The target is the UPF0122 protein AN640_05395 from an unclassified Candidatus Epulonipiscium, taken here as this sequence: MEKFIEITYLFDFYHSLLTQKQQDIIVKYYFEDLSLAEIGEILNISRQGVYDSVKKAEHKLFEHEQKLKLWHKFKKQNNLLNQLEELEIDNLAVKDLIHQLRSEL

Our starting design is an 87-residue minibinder: SFEEIERRMEELRRQRREALREVMEALRKKPDIPPKERREVEKKLRKYQKALEKNIEYFREHGPKYVAPHLERQLKLSKRLLERLEA

Predicted starting complex, target first:
Amino acid sequence: MEKFIEITYLFDFYHSLLTQKQQDIIVKYYFEDLSLAEIGEILNISRQGVYDSVKKAEHKLFEHEQKLKLWHKFKKQNNLLNQLEELEIDNLAVKDLIHQLRSEL
Amino acid sequence: SFEEIERRMEELRRQRREALREVMEALRKKPDIPPKERREVEKKLRKYQKALEKNIEYFREHGPKYVAPHLERQLKLSKRLLERLEA
């Protein structure tokens, strides 16, 4: 899985634990696909300053994940549900339970 | 799948970059924009709006929960930019 998709999920779990500036930089870089130079022009800081800010925000997301492991747990649960579906159990109650579990992720 | 989520997000980012770069340049030139150039920029912005609408539905049910509300905000922004271009 690419670092890009990983950061977007970490942001989904932990964005409220970031400062507003950290949220803004992640949104601009990862969701809006702005270059470091473009962000620098918007924020009136150097390209290197933008890079440092992005890395600092990424580090904060990984720090929260190291403690809380919400992304790790989500991936494990999703993988287990995929394995259950691959068994093709012909039972309506089992299929319904798998559907319910996916909806709670 | 995570692959489908990644593909959709990458395509949206590409379309956003293409459309917004041209809209911002066109707004900087206003009122001196040639009508043909303005129509081309409007077309790209509307194409991006359609991609946003389709993917908002997808991301309400799939992928990171932050994505759909973010795309909704981008759609609102794109509508304001279109109004400025047409005004």
């Amino acid at each position: 899985m690419e670092k890009f998709i990983e950061i977007t999920y970490l942001f989904d779990f932990y964005h409220s634990l970031l400062t507003q500036k950290q949220q803004d930089i992640i949104v601009k870089y990862y969701f809006e696909d702005l270059s470091l130079a473009e962000i620098g022009e918007i924020l009136n800081i150097s390209r290197q300053g933008v890079y440092d800010s992005v890395k600092k925000a990424e580090h904060k997301l990984f720090e929260h994940e190291q403690k809380l492991k919400l992304w790790h747990k989500f991936k494990k649960q999703n993988n287990l549900l995929n394995q259950l579906e691959e068994l093709e159990i012909d039972n309506l109650a089992v299929k319904d339970l798998i559907h319910q579990l996916r909806s709670e992720l | 799948s995570f692959e489908e989520i990644e593909r959709r997000m990458e395509e949206l980012r590409r379309q956003r970059r293409e459309a917004l770069r041209e809209v911002m340049e066109a707004l900087r030139k206003k009122p001196d924009i040639p009508p043909k150039e303005r129509r081309e920029v409007e077309k790209k912005l509307r194409k991006y709006q359609k991609a946003l609408e389709k993917n908002i539905e997808y991301f309400r049910e799939h992928g990171p929960k932050y994505v759909a509300p973010h795309l909704e905000r981008q759609l609102k922004l794109s509508k304001r930019l279109l109004e400025r271009l047409e005004a």

The site is mostly helical. Target residues Phe4, Ile5, Tyr9, Phe11, Val27, Phe31, Trp71 and Phe74 offer hydrophobic surface, while Asp12, Glu32 and Asp33 bring negative charge. The binder meets them with its first helix, its third helix and the loop leading into the third. Every structure and binding effect here is computed rather than measured. We compare each variant with the best design so far, which we call the parent sequence.

When Glu6Ile is applied, contact with the target is predicted to weaken. Binder Glu6, in the first helix, only grazes target Glu2 and Ile5. Isoleucine removes a charge and adds hydrophobic surface, but the variant has no reliable bound structure, so the contacts cannot explain the loss.

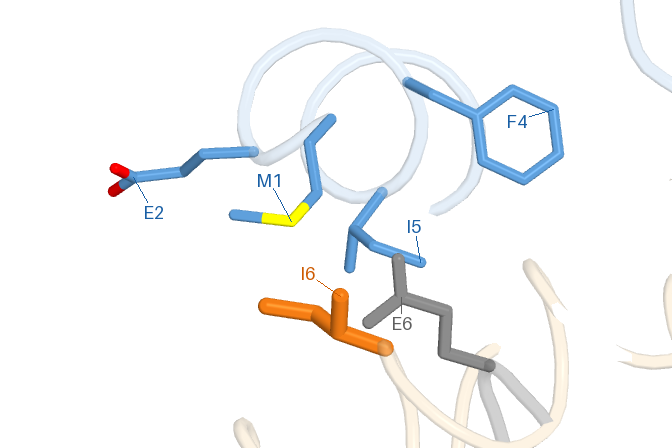
Glu6Ile near target Met1, Glu2, Phe4 and Ile5, with the old side chain gray, the new one orange and target residues blue. Only one of the repeated predictions is pictured each time, with dashes for its possible hydrogen bonds; some don't hold up in repeat predictions, and the text doesn't count them.

Engineered into the parent sequence, Arg13Lys preserves predicted binding. Both side chains reach from the first helix to target Phe4 and Asp33, but lysine lacks arginine's salt bridge to Asp33, and binder Met9 loses touch with target Thr8. The bridge seems dispensable when a long, positive side chain remains. A tie leaves the parent sequence in place.

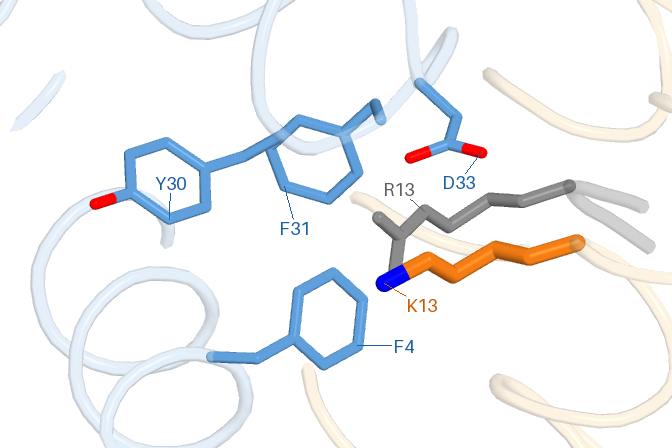
Arg13Lys beside target Phe4 and Asp33.

The variant combining Arg13Tyr and Gln74His is expected to bind worse. Tyrosine cannot replace the salt bridge to target Asp33, while binder Gln74, in the third helix, has only a glancing contact with target Glu32 to lose. Removing the positive charge is a plausible cause, but the mutations come together and the bound arrangement is uncertain.

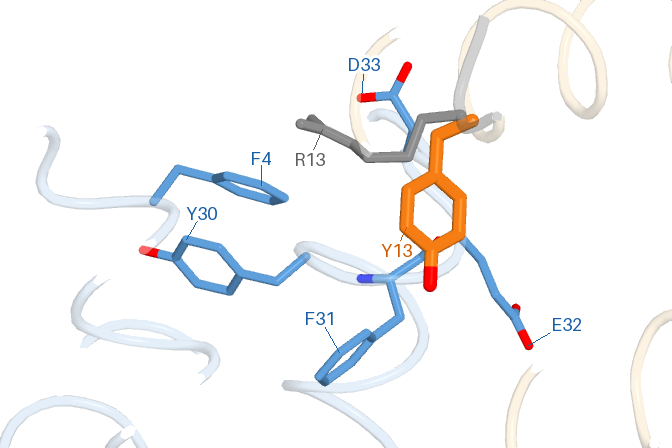
Arg13Tyr laid onto the earlier design's pose, near target Phe4, Glu32 and Asp33.

The binder bearing Tyr66Val is predicted to perform like the parent sequence. At the start of the third helix, binder Tyr66 lies against target Phe11, Val27 and Phe31. The smaller valine gives up Val27, rests against target Asp12 and keeps the backbone hydrogen bond to it. Binder Phe2 also gains target Asn78. The ring appears unnecessary, but without an improvement, tyrosine stays.

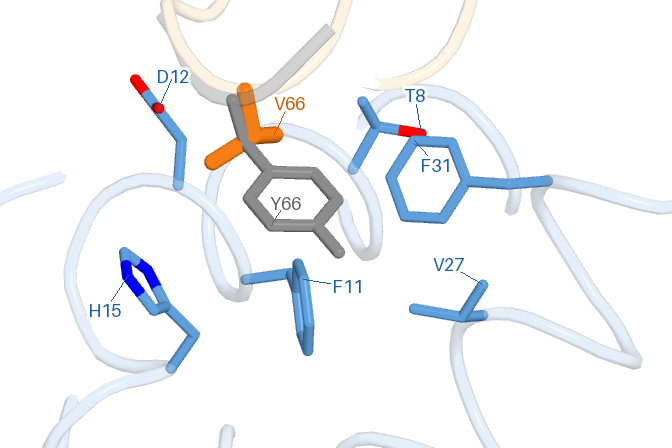
Tyr66Val among target Phe11, Asp12, Val27 and Phe31.

With Ile5Met and Arg17Asn, both in the first helix, predicted engagement of the target wanes. The binder's Ile5 touches the target's Ile5, and binder Arg17 forms a salt bridge with target Asp33. Methionine is more flexible than isoleucine, and asparagine is short and neutral. Either change could hurt, and we have no trustworthy complex to inspect.

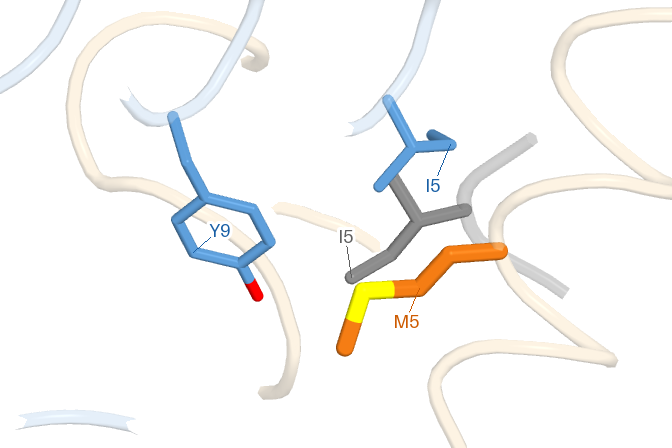
Binder mutation Ile5Met beside target Ile5 and Tyr9.

Next comes Pro64His, and the computed verdict is an impaired binder. Proline sits in the binder's loop, nestled against target Thr8, Tyr9 and Asp12. Its ring restricts the backbone, which may position binder residues 65 and 66 for their hydrogen bonds to Asp12. Histidine is larger and lacks that restraint, though where it would sit is unresolved.

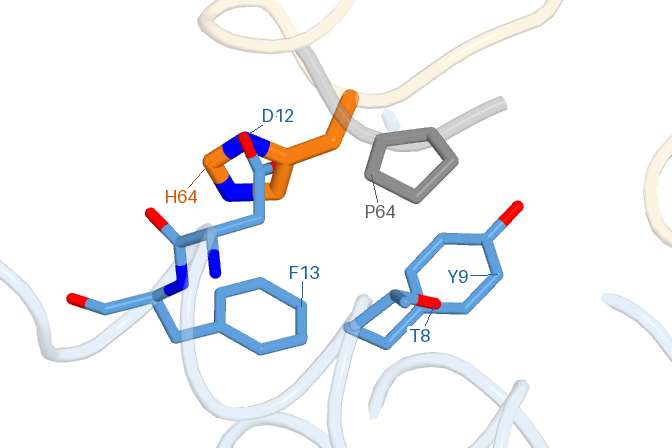
Pro64His superimposed on the earlier design's pose, with target Thr8, Tyr9 and Asp12.

When Glu6Asp is applied, binding is expected to persist unchanged. The shorter acid touches target Met1 in place of the faint contacts with Glu2 and Ile5. This looks like an even trade at the edge of the site, and it is not carried forward.

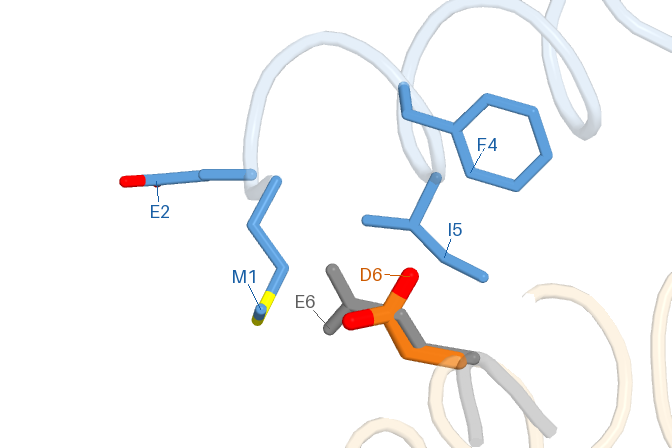
Glu6Asp near target Met1, Glu2 and Ile5.

Introduced together, Glu6Met and Arg16Glu loosen predicted binding. Binder Glu6 makes little contact, but Arg16, farther along the first helix, lies against target Glu32 and hydrogen-bonds to its backbone. Glutamate cannot donate that bond and brings negative charge toward an acidic patch. Repulsion is a reasonable guess, although the variant cannot be placed reliably and methionine may contribute.

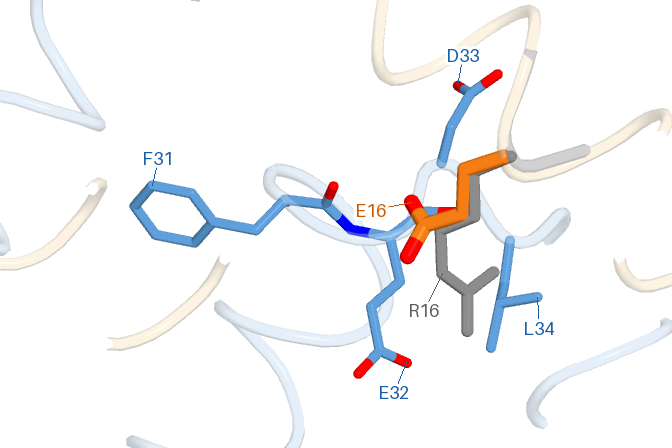
Arg16Glu laid onto the earlier design's pose, beside target Glu32 and Asp33.

The variant with Tyr66Arg and His70Leu is expected to bind about equally well. Binder Arg66 keeps the backbone bond to target Asp12, but leaves the hydrophobic patch for target Asp12 and His15. One turn along, binder His70 touches target Phe31 and Glu32, whereas leucine covers Val27 and Phe31. Leucine may make up for some of what arginine abandons. Neither is kept.

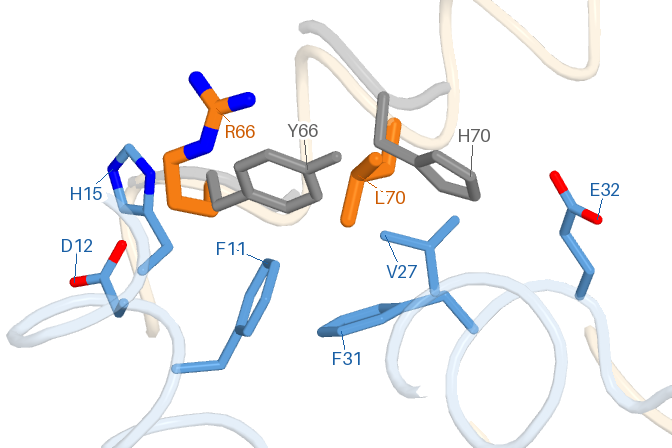
Tyr66Arg and His70Leu with target Asp12, His15, Val27 and Phe31.

The binder bearing Ile5Ala and Arg16Met is predicted to underperform the parent sequence. Alanine offers less surface to target Ile5, and methionine cannot reproduce arginine's hydrogen bond to the target Glu32 backbone. No dependable complex emerges, and we cannot divide the loss between the two mutations.

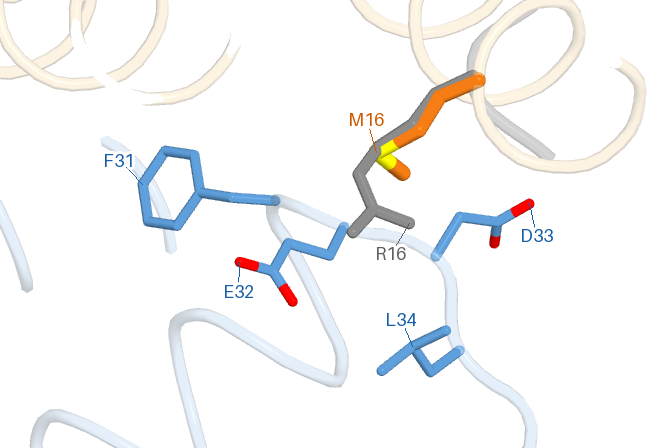
Arg16Met overlaid on the earlier design's pose, near target Glu32 and Asp33.

Modelled engagement of the target declines with Met9Leu and Pro64Arg. Binder Met9 extends from the first helix to target Phe4, Thr8 and Phe31, where branched leucine may fit differently. Arginine replaces the compact loop proline with a long, flexible side chain. The geometry is uncertain, but any attraction to target Asp12 seems insufficient to rescue the pair.

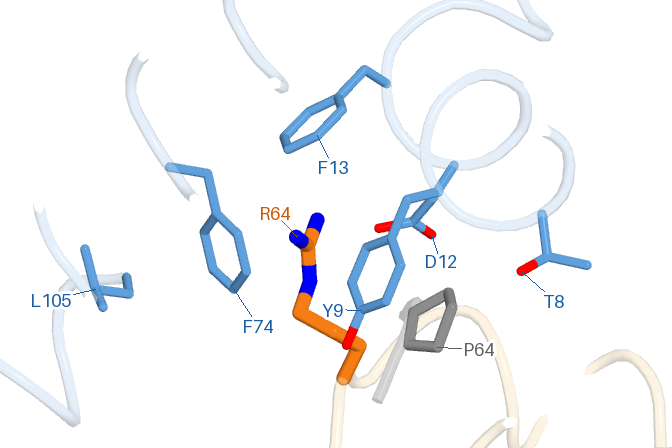
Pro64Arg laid onto the earlier design's pose, with target Thr8, Tyr9 and Asp12.

For Phe2His, the computed verdict is weaker binding. At the start of the first helix, binder Phe2 sits among target Tyr9, Trp71 and Phe74. Histidine is also aromatic, but smaller and more polar, so it probably suits this hydrophobic cluster less well. The variant finds no convincing placement.

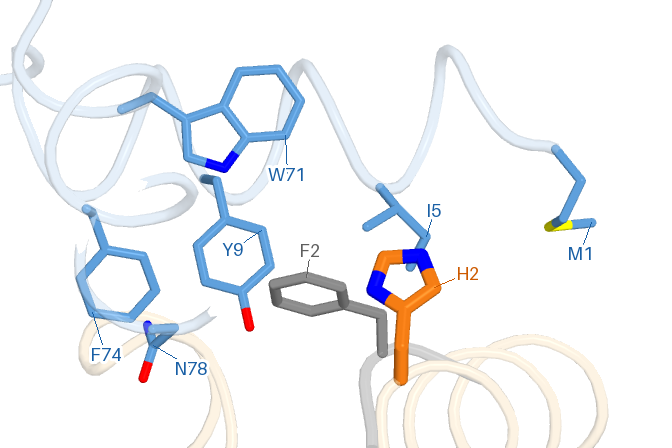
Phe2His among target Tyr9, Trp71 and Phe74.

When Glu10Leu is applied, contact with the target is predicted to strengthen. Binder Glu10, in the first helix, has no lasting partner, whereas leucine reaches target Glu2 and Phe4. Elsewhere, binder Phe2 gains target Asn78, binder Met9 gains target Ile5, and binder Glu6 hydrogen-bonds to the target Glu2 backbone. Leucine plausibly helps by burying hydrophobic surface and removing an acid near Glu2. This variant becomes the parent sequence.

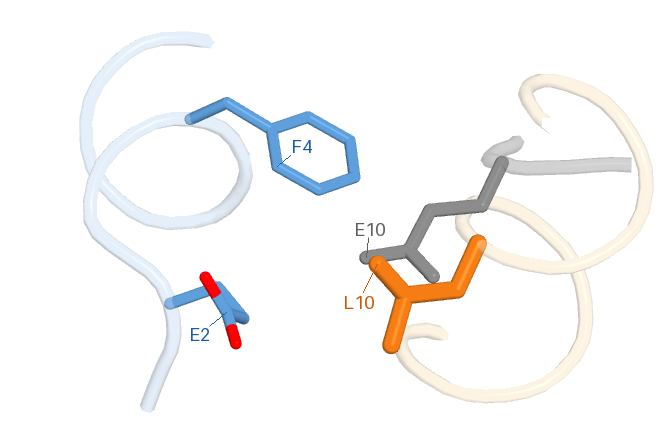
Glu10Leu beside target Glu2 and Phe4.

Engineered into this new parent sequence, Glu6Lys and Pro64Ser greatly loosen predicted binding. In the parent, binder Glu6 touches target Ile5 and Glu2, bonding to the latter's backbone despite their like charges. Lysine would remove that repulsion, yet the variant has no well-defined bound position. Losing the loop proline fits the earlier results at position 64, although lysine may share the blame.

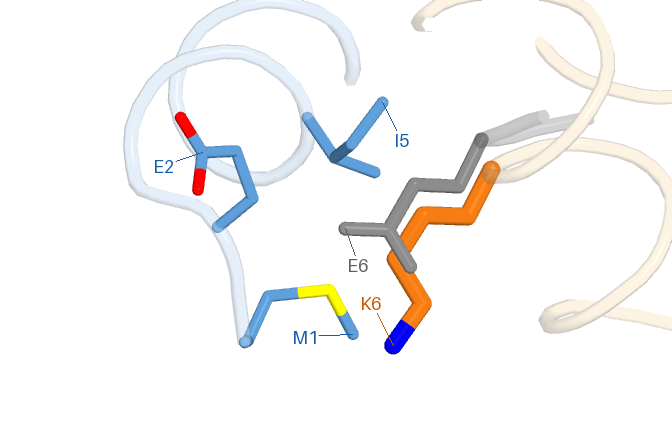
Glu6Lys near target Met1, Glu2 and Ile5.

The Tyr66Ile variant is expected to bind far better. Isoleucine retains target Phe11 and Phe31, rests against target Asp12 and preserves the backbone bond to it. Target Val27, released by tyrosine, is picked up by binder His70. Binder Leu10 gains target Ile5, and binder Arg16 forms a salt bridge with target Asp33. Meanwhile, binder Phe2 loses target Met1, and binder Glu6 moves off the like-charged target Glu2. A compact hydrophobic side chain may let the whole interface settle differently. Ile66 joins Leu10 in the parent sequence.

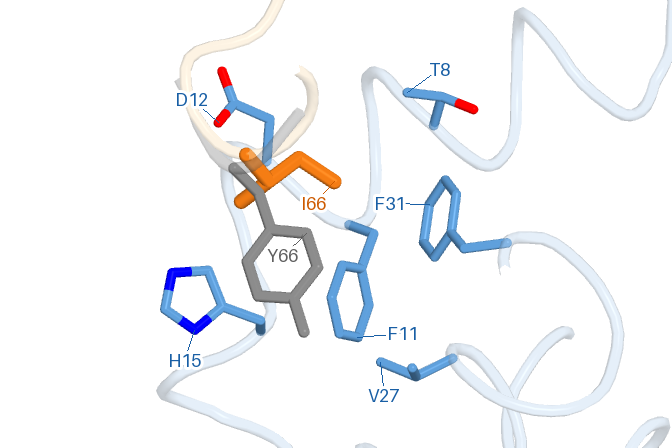
Tyr66Ile among target Phe11, Asp12, Val27 and Phe31.

The binder bearing Ile66Val is predicted to perform like its parent. Valine loses target Phe31 but keeps Phe11, Asp12 and the backbone bond, and the tie leaves isoleucine in place. Notice that valine matches tyrosine in the starting design and isoleucine here, although isoleucine far outperforms tyrosine in the predictions. The presence of binder Leu10 may matter, but the contacts do not settle this.

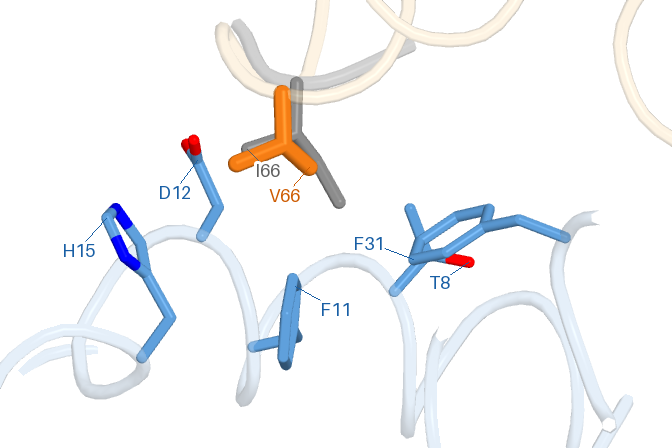
Ile66Val beside target Phe11, Asp12 and Phe31.

With Glu6Ile and Leu77Arg, predicted engagement of the target intensifies. Binder Ile6 keeps glutamate's contact with target Ile5 and adds target Met1, which binder Phe2 also regains. In the third helix, binder Leu77 has no consistent partner, whereas arginine donates a hydrogen bond to the target Glu32 backbone. Both mutations are kept. Glu6Ile alone is unfavorable in the starting design, but the background has changed and Leu77Arg is never tested alone, so the credit belongs to the pair.

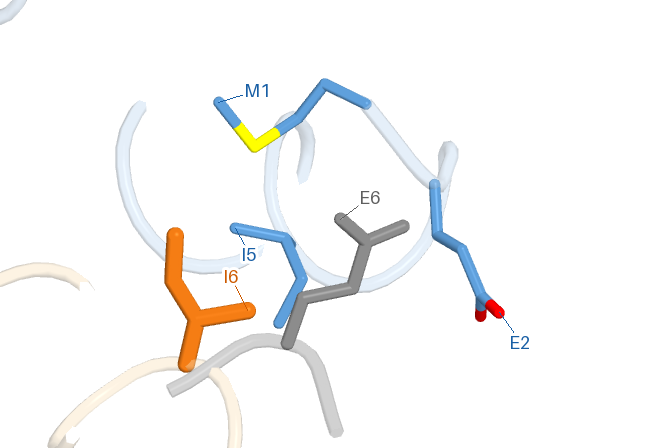
Glu6Ile with target Met1, Glu2 and Ile5.

That gives us the best design overall, carrying Glu6Ile, Glu10Leu, Tyr66Ile and Leu77Arg. Its interface is modelled with confidence, and it is predicted to bind far better than the start.

Here is its sequence: SFEEIIRRMLELRRQRREALREVMEALRKKPDIPPKERREVEKKLRKYQKALEKNIEYFREHGPKIVAPHLERQLKRSKRLLERLEA

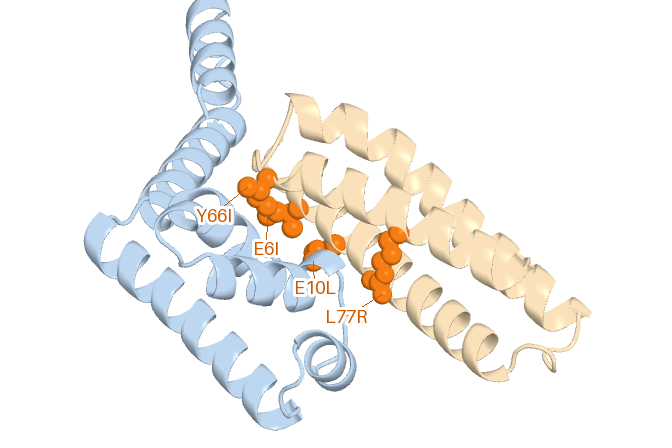
The whole final complex, with the target pale blue, the binder pale orange and side chains that differ from the start as orange spheres.

So what does this target want? Along the binder's first helix, the predictions favor a hydrophobic face: phenylalanine at position 2 for the target's aromatic cluster, and leucine at 10, beside Met9, for the target's N-terminal region. Isoleucine at 6 is supported only in combination with the other retained mutations.

In the binder's loop, they favor Pro64, with the backbone of residues 65 and 66 bonding to target Asp12. Alongside Leu10, position 66 does best with a compact, branched hydrophobic residue, isoleucine or valine, against target Phe11. Around target Glu32 and Asp33, the favored design offers long, positive hydrogen-bond donors: arginines at 13, 16, 17 and 77, with lysine tolerated at 13.

The predictions argue against histidine at binder position 2 and against replacing Pro64. They also discourage neutralizing or reversing the charges at 13, 16 and 17, or altering binder Ile5 and Met9, though that evidence comes entirely from paired mutations.